# Side-chain substitutions in a minibinder against a protein-tyrosine-phosphatase

The surface covered by the binder is a patch of helix, loop and strand on a protein-tyrosine-phosphatase from Alphaproteobacteria, modelled from a sequence that may represent one domain of the protein. The patch mixes hydrophobic side chains with exposed backbone and charged groups.

Target sequence: MATTILFVCNDNAGLSPMAEACLNAISDGSVRAFSAGLVPASHLAPATARVLAENGIPAGGLAPKSWELFALPHAPSPDMVIALGPDVEDTPVDVWPWPTRHARWAVEPGRSTMSPIEQARKTFSALRRDIEQRFAGCRSVTGAWRQSA

Starting sequence of the 72-residue binder: MSRRSKPPSEAELNRRLDRLLEKLRRGGPENRPAIVRELKEIAKAKGYEDAREDDPDVDPGIRRLYQELIYQ

Predicted structure:
Amino acid sequence: MATTILFVCNDNAGLSPMAEACLNAISDGSVRAFSAGLVPASHLAPATARVLAENGIPAGGLAPKSWELFALPHAPSPDMVIALGPDVEDTPVDVWPWPTRHARWAVEPGRSTMSPIEQARKTFSALRRDIEQRFAGCRSVTGAWRQSA
Amino acid sequence: MSRRSKPPSEAELNRRLDRLLEKLRRGGPENRPAIVRELKEIAKAKGYEDAREDDPDVDPGIRRLYQELIYQ
């Protein structure tokens, strides 16, 4: 059975959809990812959608959604919840119906001189590299993203 | 939800699921917490309180709502 990862940020409109997309693009089926927000936005940030398109990743299935959905019956319950960045509050630990690990990943802050698209491209590249390193044992040989040297 | 006097019928629960799906499609994000709460209550009333993702008896209406809410 695939290990389920839930990436969480505040609005589910930038970081966490990118992380979901990155992990699912390289996975050999042993791991799958979803993403959610504490206070989800109405739609993906335009810069996020553009960066995903630039990398051949469809935006379908990435619309912002509440973390609470993953605690409902029949939902894909996470084995691991990963908070992206220092400012995201942890989800309550007692709401998950099954044992769930919690982790927090550092996220580089944006610089005031970058446009939103420049920041999104840089963030995507860094996140992809980090995910490829952390999940190296779960990669597909035919994945869209080649293993970096 | 309202205080229970007798269990709602399957048909009534299915109508509630249909209304939730319409509410989700027509409403903004502020409606989502109420939709999630009612979906949880409907799942409980249908006997799915402890159901897991891979349980074979998934309700078709619940699956449609998950498709919209999670998988899109």

The binder's second helix lies along target L69, L72 and P73. The loop that follows passes target H74, A75 and P76, and the third helix reaches target F34 and F70. All structures and changes in binding described here are computed, and none is measured. Each variant is made from, and compared with, the best design so far, termed the incumbent.

## R52N

With R52N, predicted binding is weaker. In the binder's loop, R52 lies against target W98 while its backbone hydrogen-bonds to target H74. The asparagine variant cannot be placed reliably on the target. Asparagine keeps the backbone groups, so the loss may come from giving up a long, cationic side chain suited to a tryptophan ring.

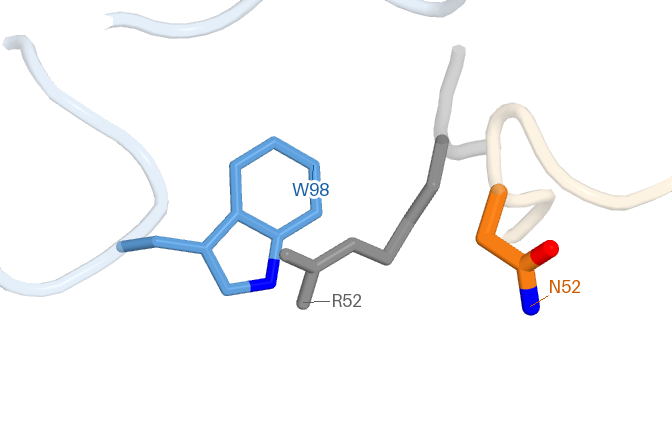
R52N beside target W98, with the variant laid onto the earlier pose, the old side chain in gray, the new one in orange and the target in blue. Only one of the repeated predictions is pictured each time, with dashes for its possible hydrogen bonds; a bond that most other predictions lack is treated as absent in the text.

## E53L

Predicted affinity falls sharply with E53L. The binder's loop residue E53 forms a salt bridge with target R32 and rests on target A75 and P76. Leucine offers nonpolar surface but cannot pair with arginine, which plausibly explains why no dependable complex emerges.

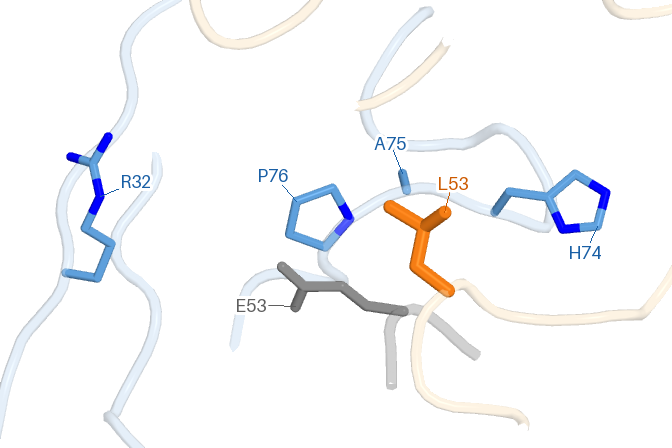
E53L among target R32, H74, A75 and P76.

## K40R

K40R leaves predicted binding essentially unchanged. On the binder's second helix, K40 lies against target L72. Arginine preserves this contact and adds a hydrogen bond to the backbone of target E68, without evident benefit. The starting design remains the incumbent.

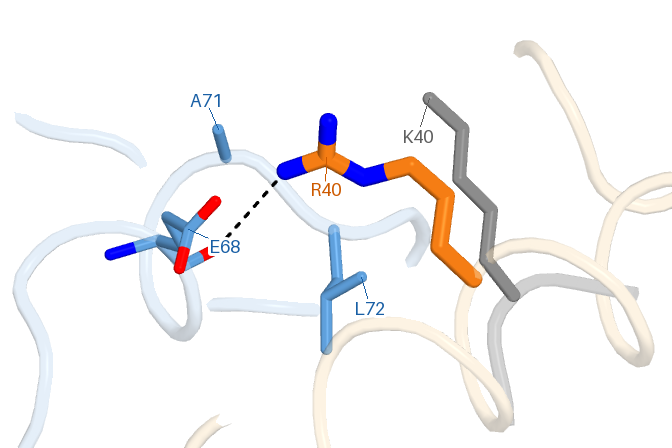
K40R near target E68, A71 and L72.

## Y71T

The Y71T variant is inferior by the score. Y71, on the binder's third helix, leans on target F34, and with threonine the binding mode becomes uncertain. A short, branched side chain probably cannot replace the broad contact between aromatic rings.

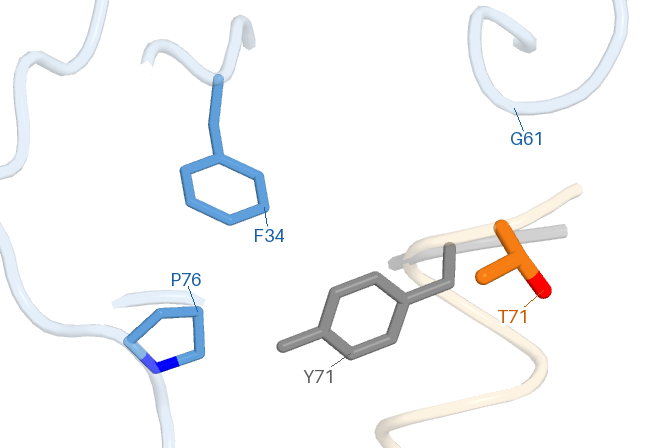
Y71T with target F34, G61 and P76.

## E53S

Predicted binding is reduced by E53S. Serine is polar, but it has neither the charge nor the reach with which the binder's glutamate engages target R32, and the variant has no well-defined placement. Together with E53L, this suggests that the position needs the charge pair.

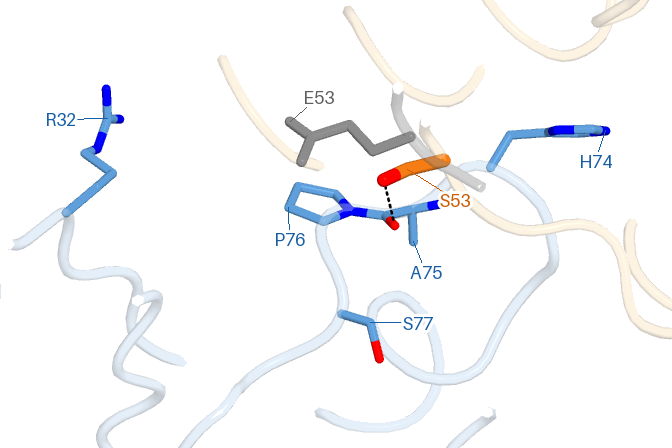
E53S near target R32, H74, A75, P76 and S77.

## Q72L

Q72L is expected to be a weaker binder. The binder's C-terminal Q72 touches target A63 and hydrogen-bonds to its backbone. Leucine leaves the position of the binder unresolved, perhaps because exposed target backbone is better met by an amide than by a hydrocarbon.

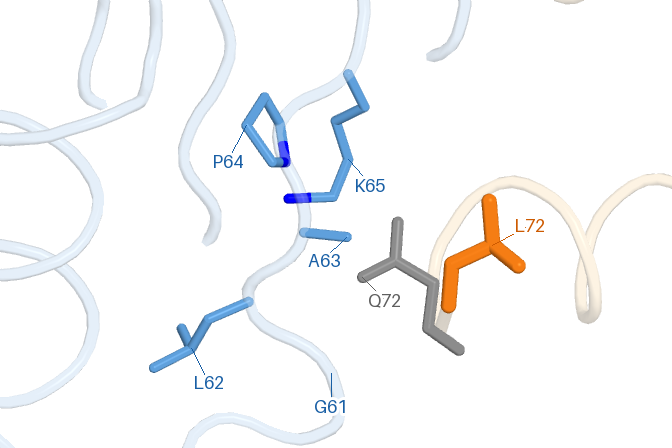
Q72L alongside target G61, L62, A63, P64 and K65.

## Y71M

Predicted affinity falls with Y71M. Methionine is longer and more hydrophobic than threonine, yet it too yields no trustworthy arrangement in place of the binder's tyrosine. Both results are consistent with target F34 preferring a flat aromatic partner.

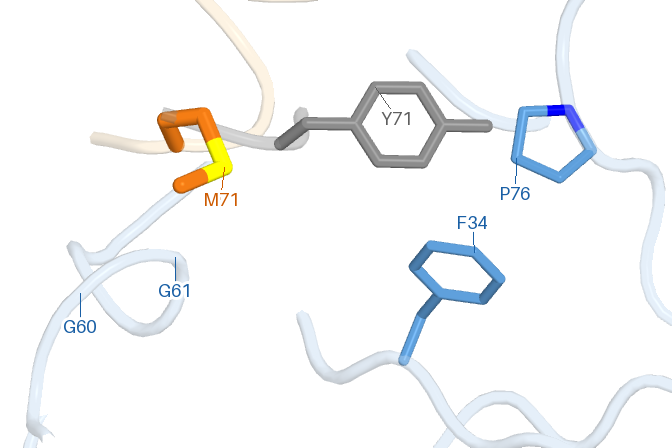
Y71M laid onto the earlier pose, near target F34, G60, G61 and P76.

## R52H + E53G + I70F

Combining R52H, E53G and I70F makes predicted binding much weaker. The variant, which cannot be docked with confidence, removes the binder side chains that meet target W98 and R32. It also puts a bulkier ring in place of I70, which extends from the third helix into a hydrophobic cluster of target F34, L69, F70 and P76. No single substitution can be blamed, although changes at binder positions 52 and 53 have already proved costly alone.

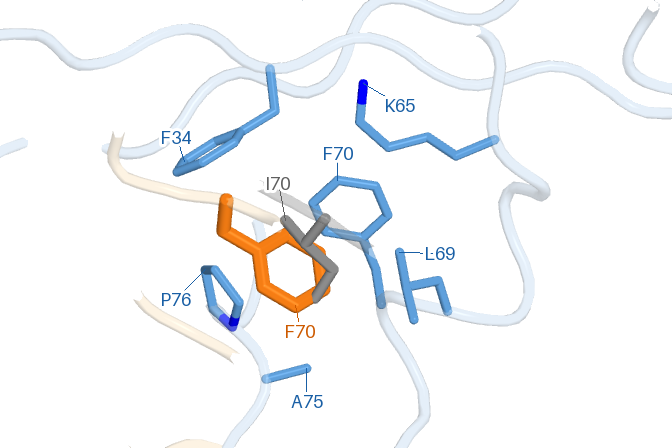
I70F among target F34, K65, L69, F70, A75 and P76.

## A51W

A51W is far inferior by the score. The binder's loop residue A51 sits against target H74, and their backbones are hydrogen-bonded. No reliable complex is obtained with tryptophan, whose bulk probably prevents so close an approach of the main chains.

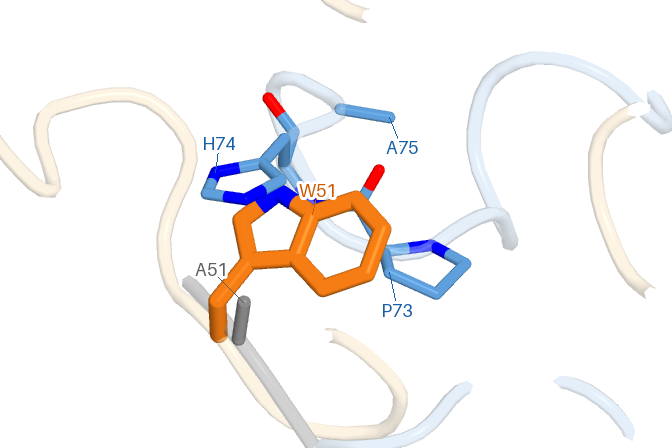
A51W laid onto the earlier pose, beside target P73, H74 and A75.

## Y48L

With Y48L, predicted binding is much stronger. In the binder's loop, tyrosine lies against target H74, whereas leucine lies against target P73, and binder I62 now reaches H74. A compact aliphatic side chain plausibly fits the nonpolar proline ring and lets the loop settle more comfortably. This variant becomes the incumbent.

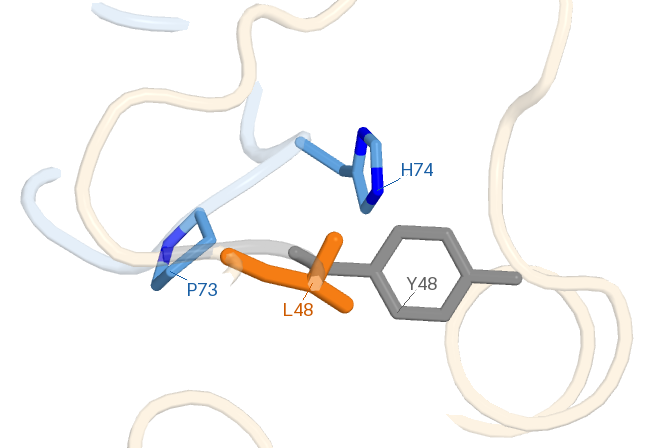
Y48L beside target P73 and H74.

## E68A

E68A greatly reduces predicted binding. Neither glutamate nor alanine at this position of the binder's third helix makes lasting contact with the target. Nearby, however, binder Y66 shifts its hydrogen bond from the backbone of target P73 to that of H74, and binder Y71 loses a contact with target P76. The effect appears indirect, perhaps arising from how the glutamate positions the helix.

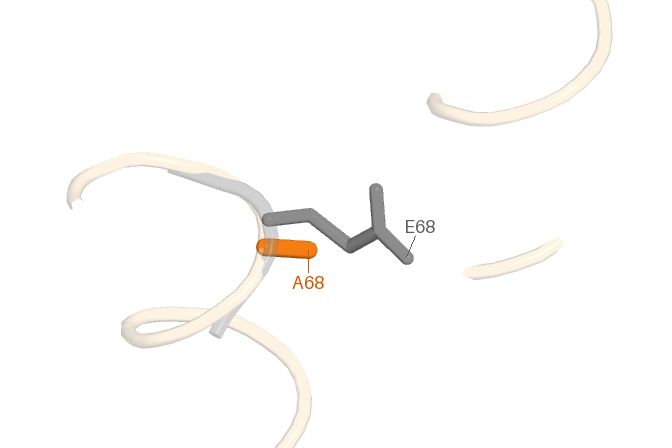
E68A in the binder, with the old binder laid onto the new pose and no target residue close enough to be drawn.

## L21E + K23M + K40R

Predicted binding is improved by L21E, K23M and K40R together. Binder positions 21 and 23, on the first helix, make no persistent target contact before or after. R40 keeps the contact with target L72 and forms a salt bridge with target E68. Binder Q72 gains a hydrogen bond to the backbone of target L62, while binder I62 leaves target H74. The salt bridge is an attractive explanation, but K40R alone made no clear difference in the starting design, and this variant does not separate the substitutions. All three are carried into the new incumbent.

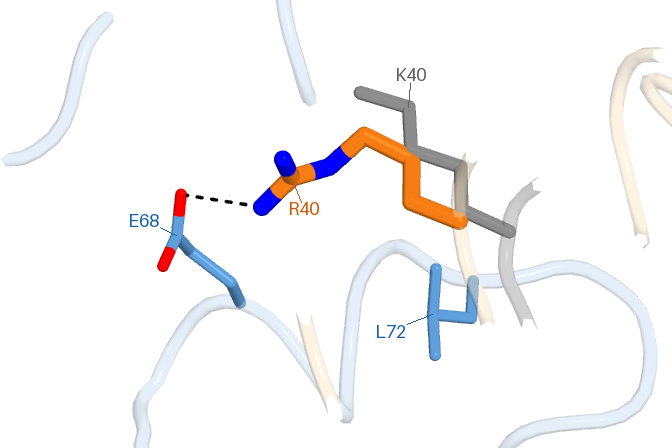
K40R with target E68 and L72.

## E53D + I70V + Y71S

The variant carrying E53D, I70V and Y71S is expected to be a much weaker binder. Each substitution shortens a binder side chain, and the complex is no longer well determined. Aspartate keeps the charge but has less reach toward target R32, valine offers less bulk to the hydrophobic cluster, and serine gives up the ring that covers target F34 and P76. Their separate contributions are unknown.

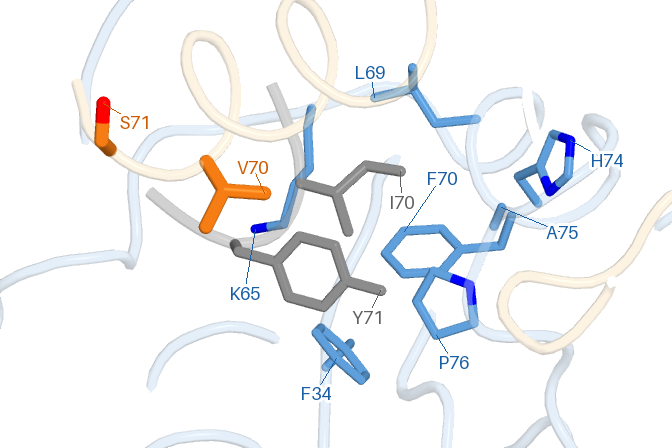
I70V and Y71S laid onto the earlier pose, near target F34, L69, F70 and P76.

## E53H

E53H causes a steep fall in predicted affinity. The binder's histidine still rests on target A75 and P76 and also touches H74 and W98, but the salt bridge with target R32 is gone. As leucine and serine also fare worse than glutamate, the likely reading is that packing cannot compensate for the missing negative charge.

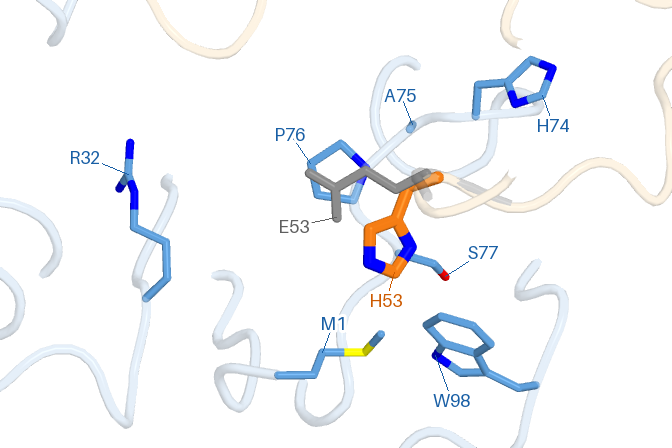
E53H among target R32, H74, A75, P76 and W98.

## R40K

The reversion R40K is inferior by the score. Like arginine, the binder's lysine forms a salt bridge with target E68 and lies against target L72, so the contacts do not explain the difference. The comparison does isolate a benefit of arginine in this background, possibly from its broader guanidinium group, although none was apparent in the starting design.

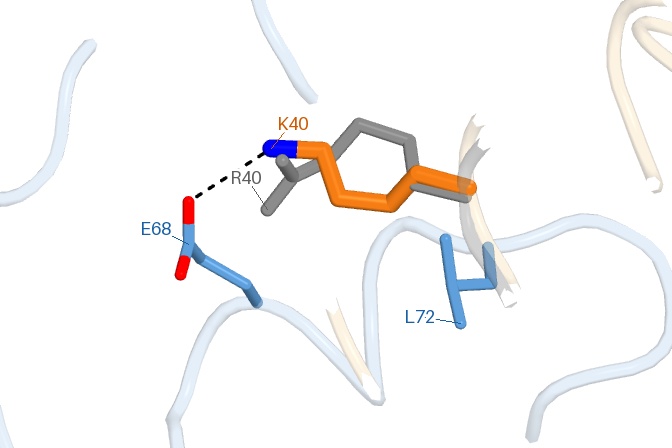
R40K next to target E68 and L72.

## L48Q

Predicted binding is much weaker with L48Q. Glutamine exchanges the leucine's contact with target P73 for a hydrogen bond to target H74. Binder R40 loses its salt bridge with target E68, and binder Q72 loses its contact with target G61 and its hydrogen bond to the backbone of target L62. Binder I62 returns to H74, so that contact does not track the outcomes. Since tyrosine and glutamine both engage H74 and both trail leucine, nonpolar packing on P73 seems to be what matters.

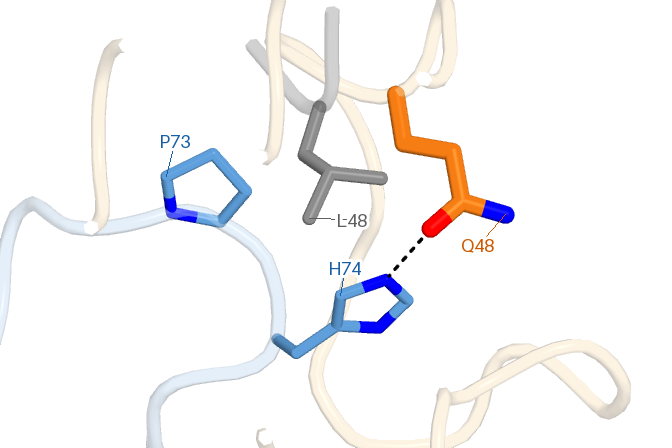
L48Q beside target P73 and H74.

## D50G

Predicted affinity rises with D50G. The aspartate in the binder's loop only grazes target W98, and glycine has no sustained target contact, so no new interaction accounts for the gain. Glycine may let the backbone adopt a more favorable turn just ahead of binder A51, R52 and E53. The substitution is retained in the incumbent.

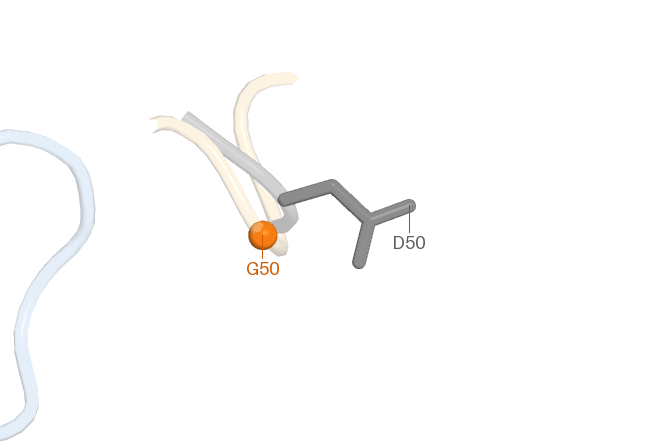
D50G in the binder, with no target residue close enough to be drawn.

## I70R

I70R is far inferior by the score. The binder's arginine still touches target F34 and L69 but leaves F70 and P76. It hydrogen-bonds to the backbone of target G61 and lies against target K65, bringing like charges together. The whole binder shifts: its P33 meets target P40, and its V36 and R40 rest on target E68. Meanwhile, binder A51 stops packing against target H74, and binder Y66 loses both target L72 and its hydrogen bond to the P73 backbone. The hydrophobic cluster appears unable to accommodate a long, charged side chain.

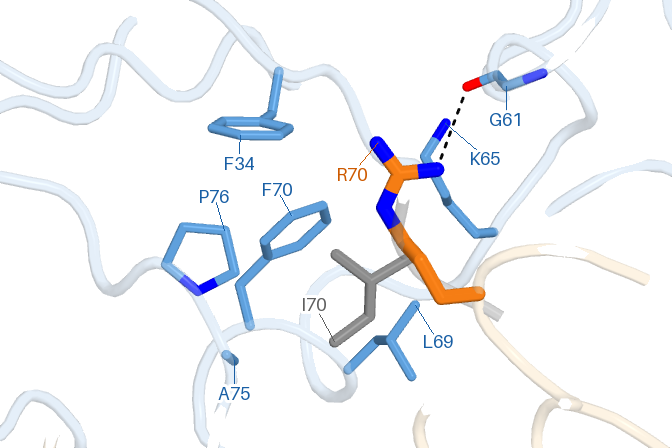
I70R among target F34, G61, K65, L69, F70 and P76.

## A51W

In the present incumbent, A51W again makes predicted binding much weaker. This time the complex can be modelled, and the binder's tryptophan lies on target P73, having lost the alanine's contact and backbone hydrogen bond with target H74. This supports the inference that a small side chain is needed for the main chains to pair.

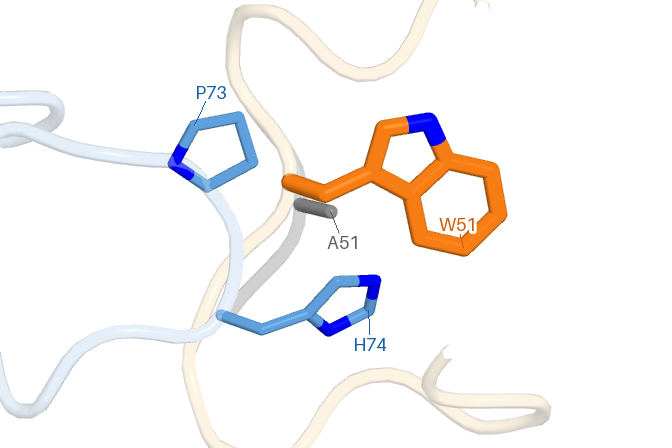
A51W near target P73 and H74.

## The resulting design

The best design overall carries L21E + K23M + K40R + Y48L + D50G. Its predicted binding is much stronger than that of the starting design, and its interface is modelled with confidence.

Final sequence: MSRRSKPPSEAELNRRLDRLEEMLRRGGPENRPAIVRELREIAKAKGLEGAREDDPDVDPGIRRLYQELIYQ

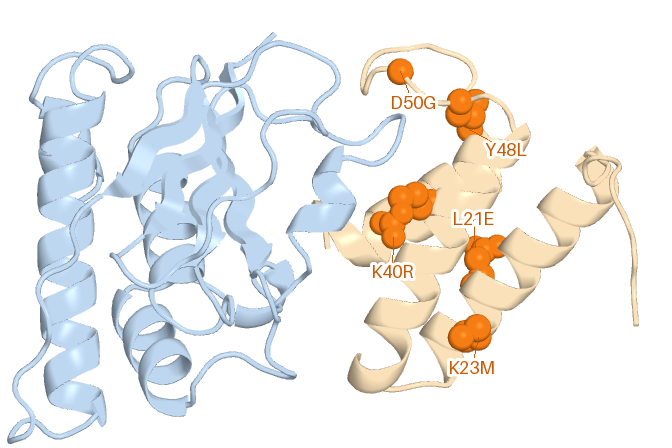
The whole final complex, with the target in pale blue, the binder in pale orange and the side chains that differ from the start as orange spheres.

## What the target asks of a binder

The predictions favor a close fit along the target loop from L72 to P76. On the binder, this means leucine at 48 against target P73, a small residue at 51 that allows backbone pairing with target H74, and arginine at 52 against target W98. Glycine is preferred to aspartate at binder position 50. Binder V36, L39, A43, V58, Y66 and L69 also cover this loop and the neighboring target L69, though their roles are not tested by substitution.

For the target's hydrophobic cluster of F34, L69, F70 and P76, the favored binder residues are isoleucine at 70 and an aromatic tyrosine at 71. Polar anchors complete the interface: binder E53 pairs with target R32, binder Q72 meets the backbone of target L62 and A63, and binder R40 pairs with target E68, its advantage over lysine depending on the background.

The predictions disfavor bulk at binder position 51, glutamine or tyrosine at 48, loss of the negative charge at 53, a positive charge at 70, and leucine at 72. They also favor keeping the binder's own E68, although it makes no lasting contact with the target. An added hydrogen bond is not in itself a predicted gain, particularly where it comes at the expense of hydrophobic packing.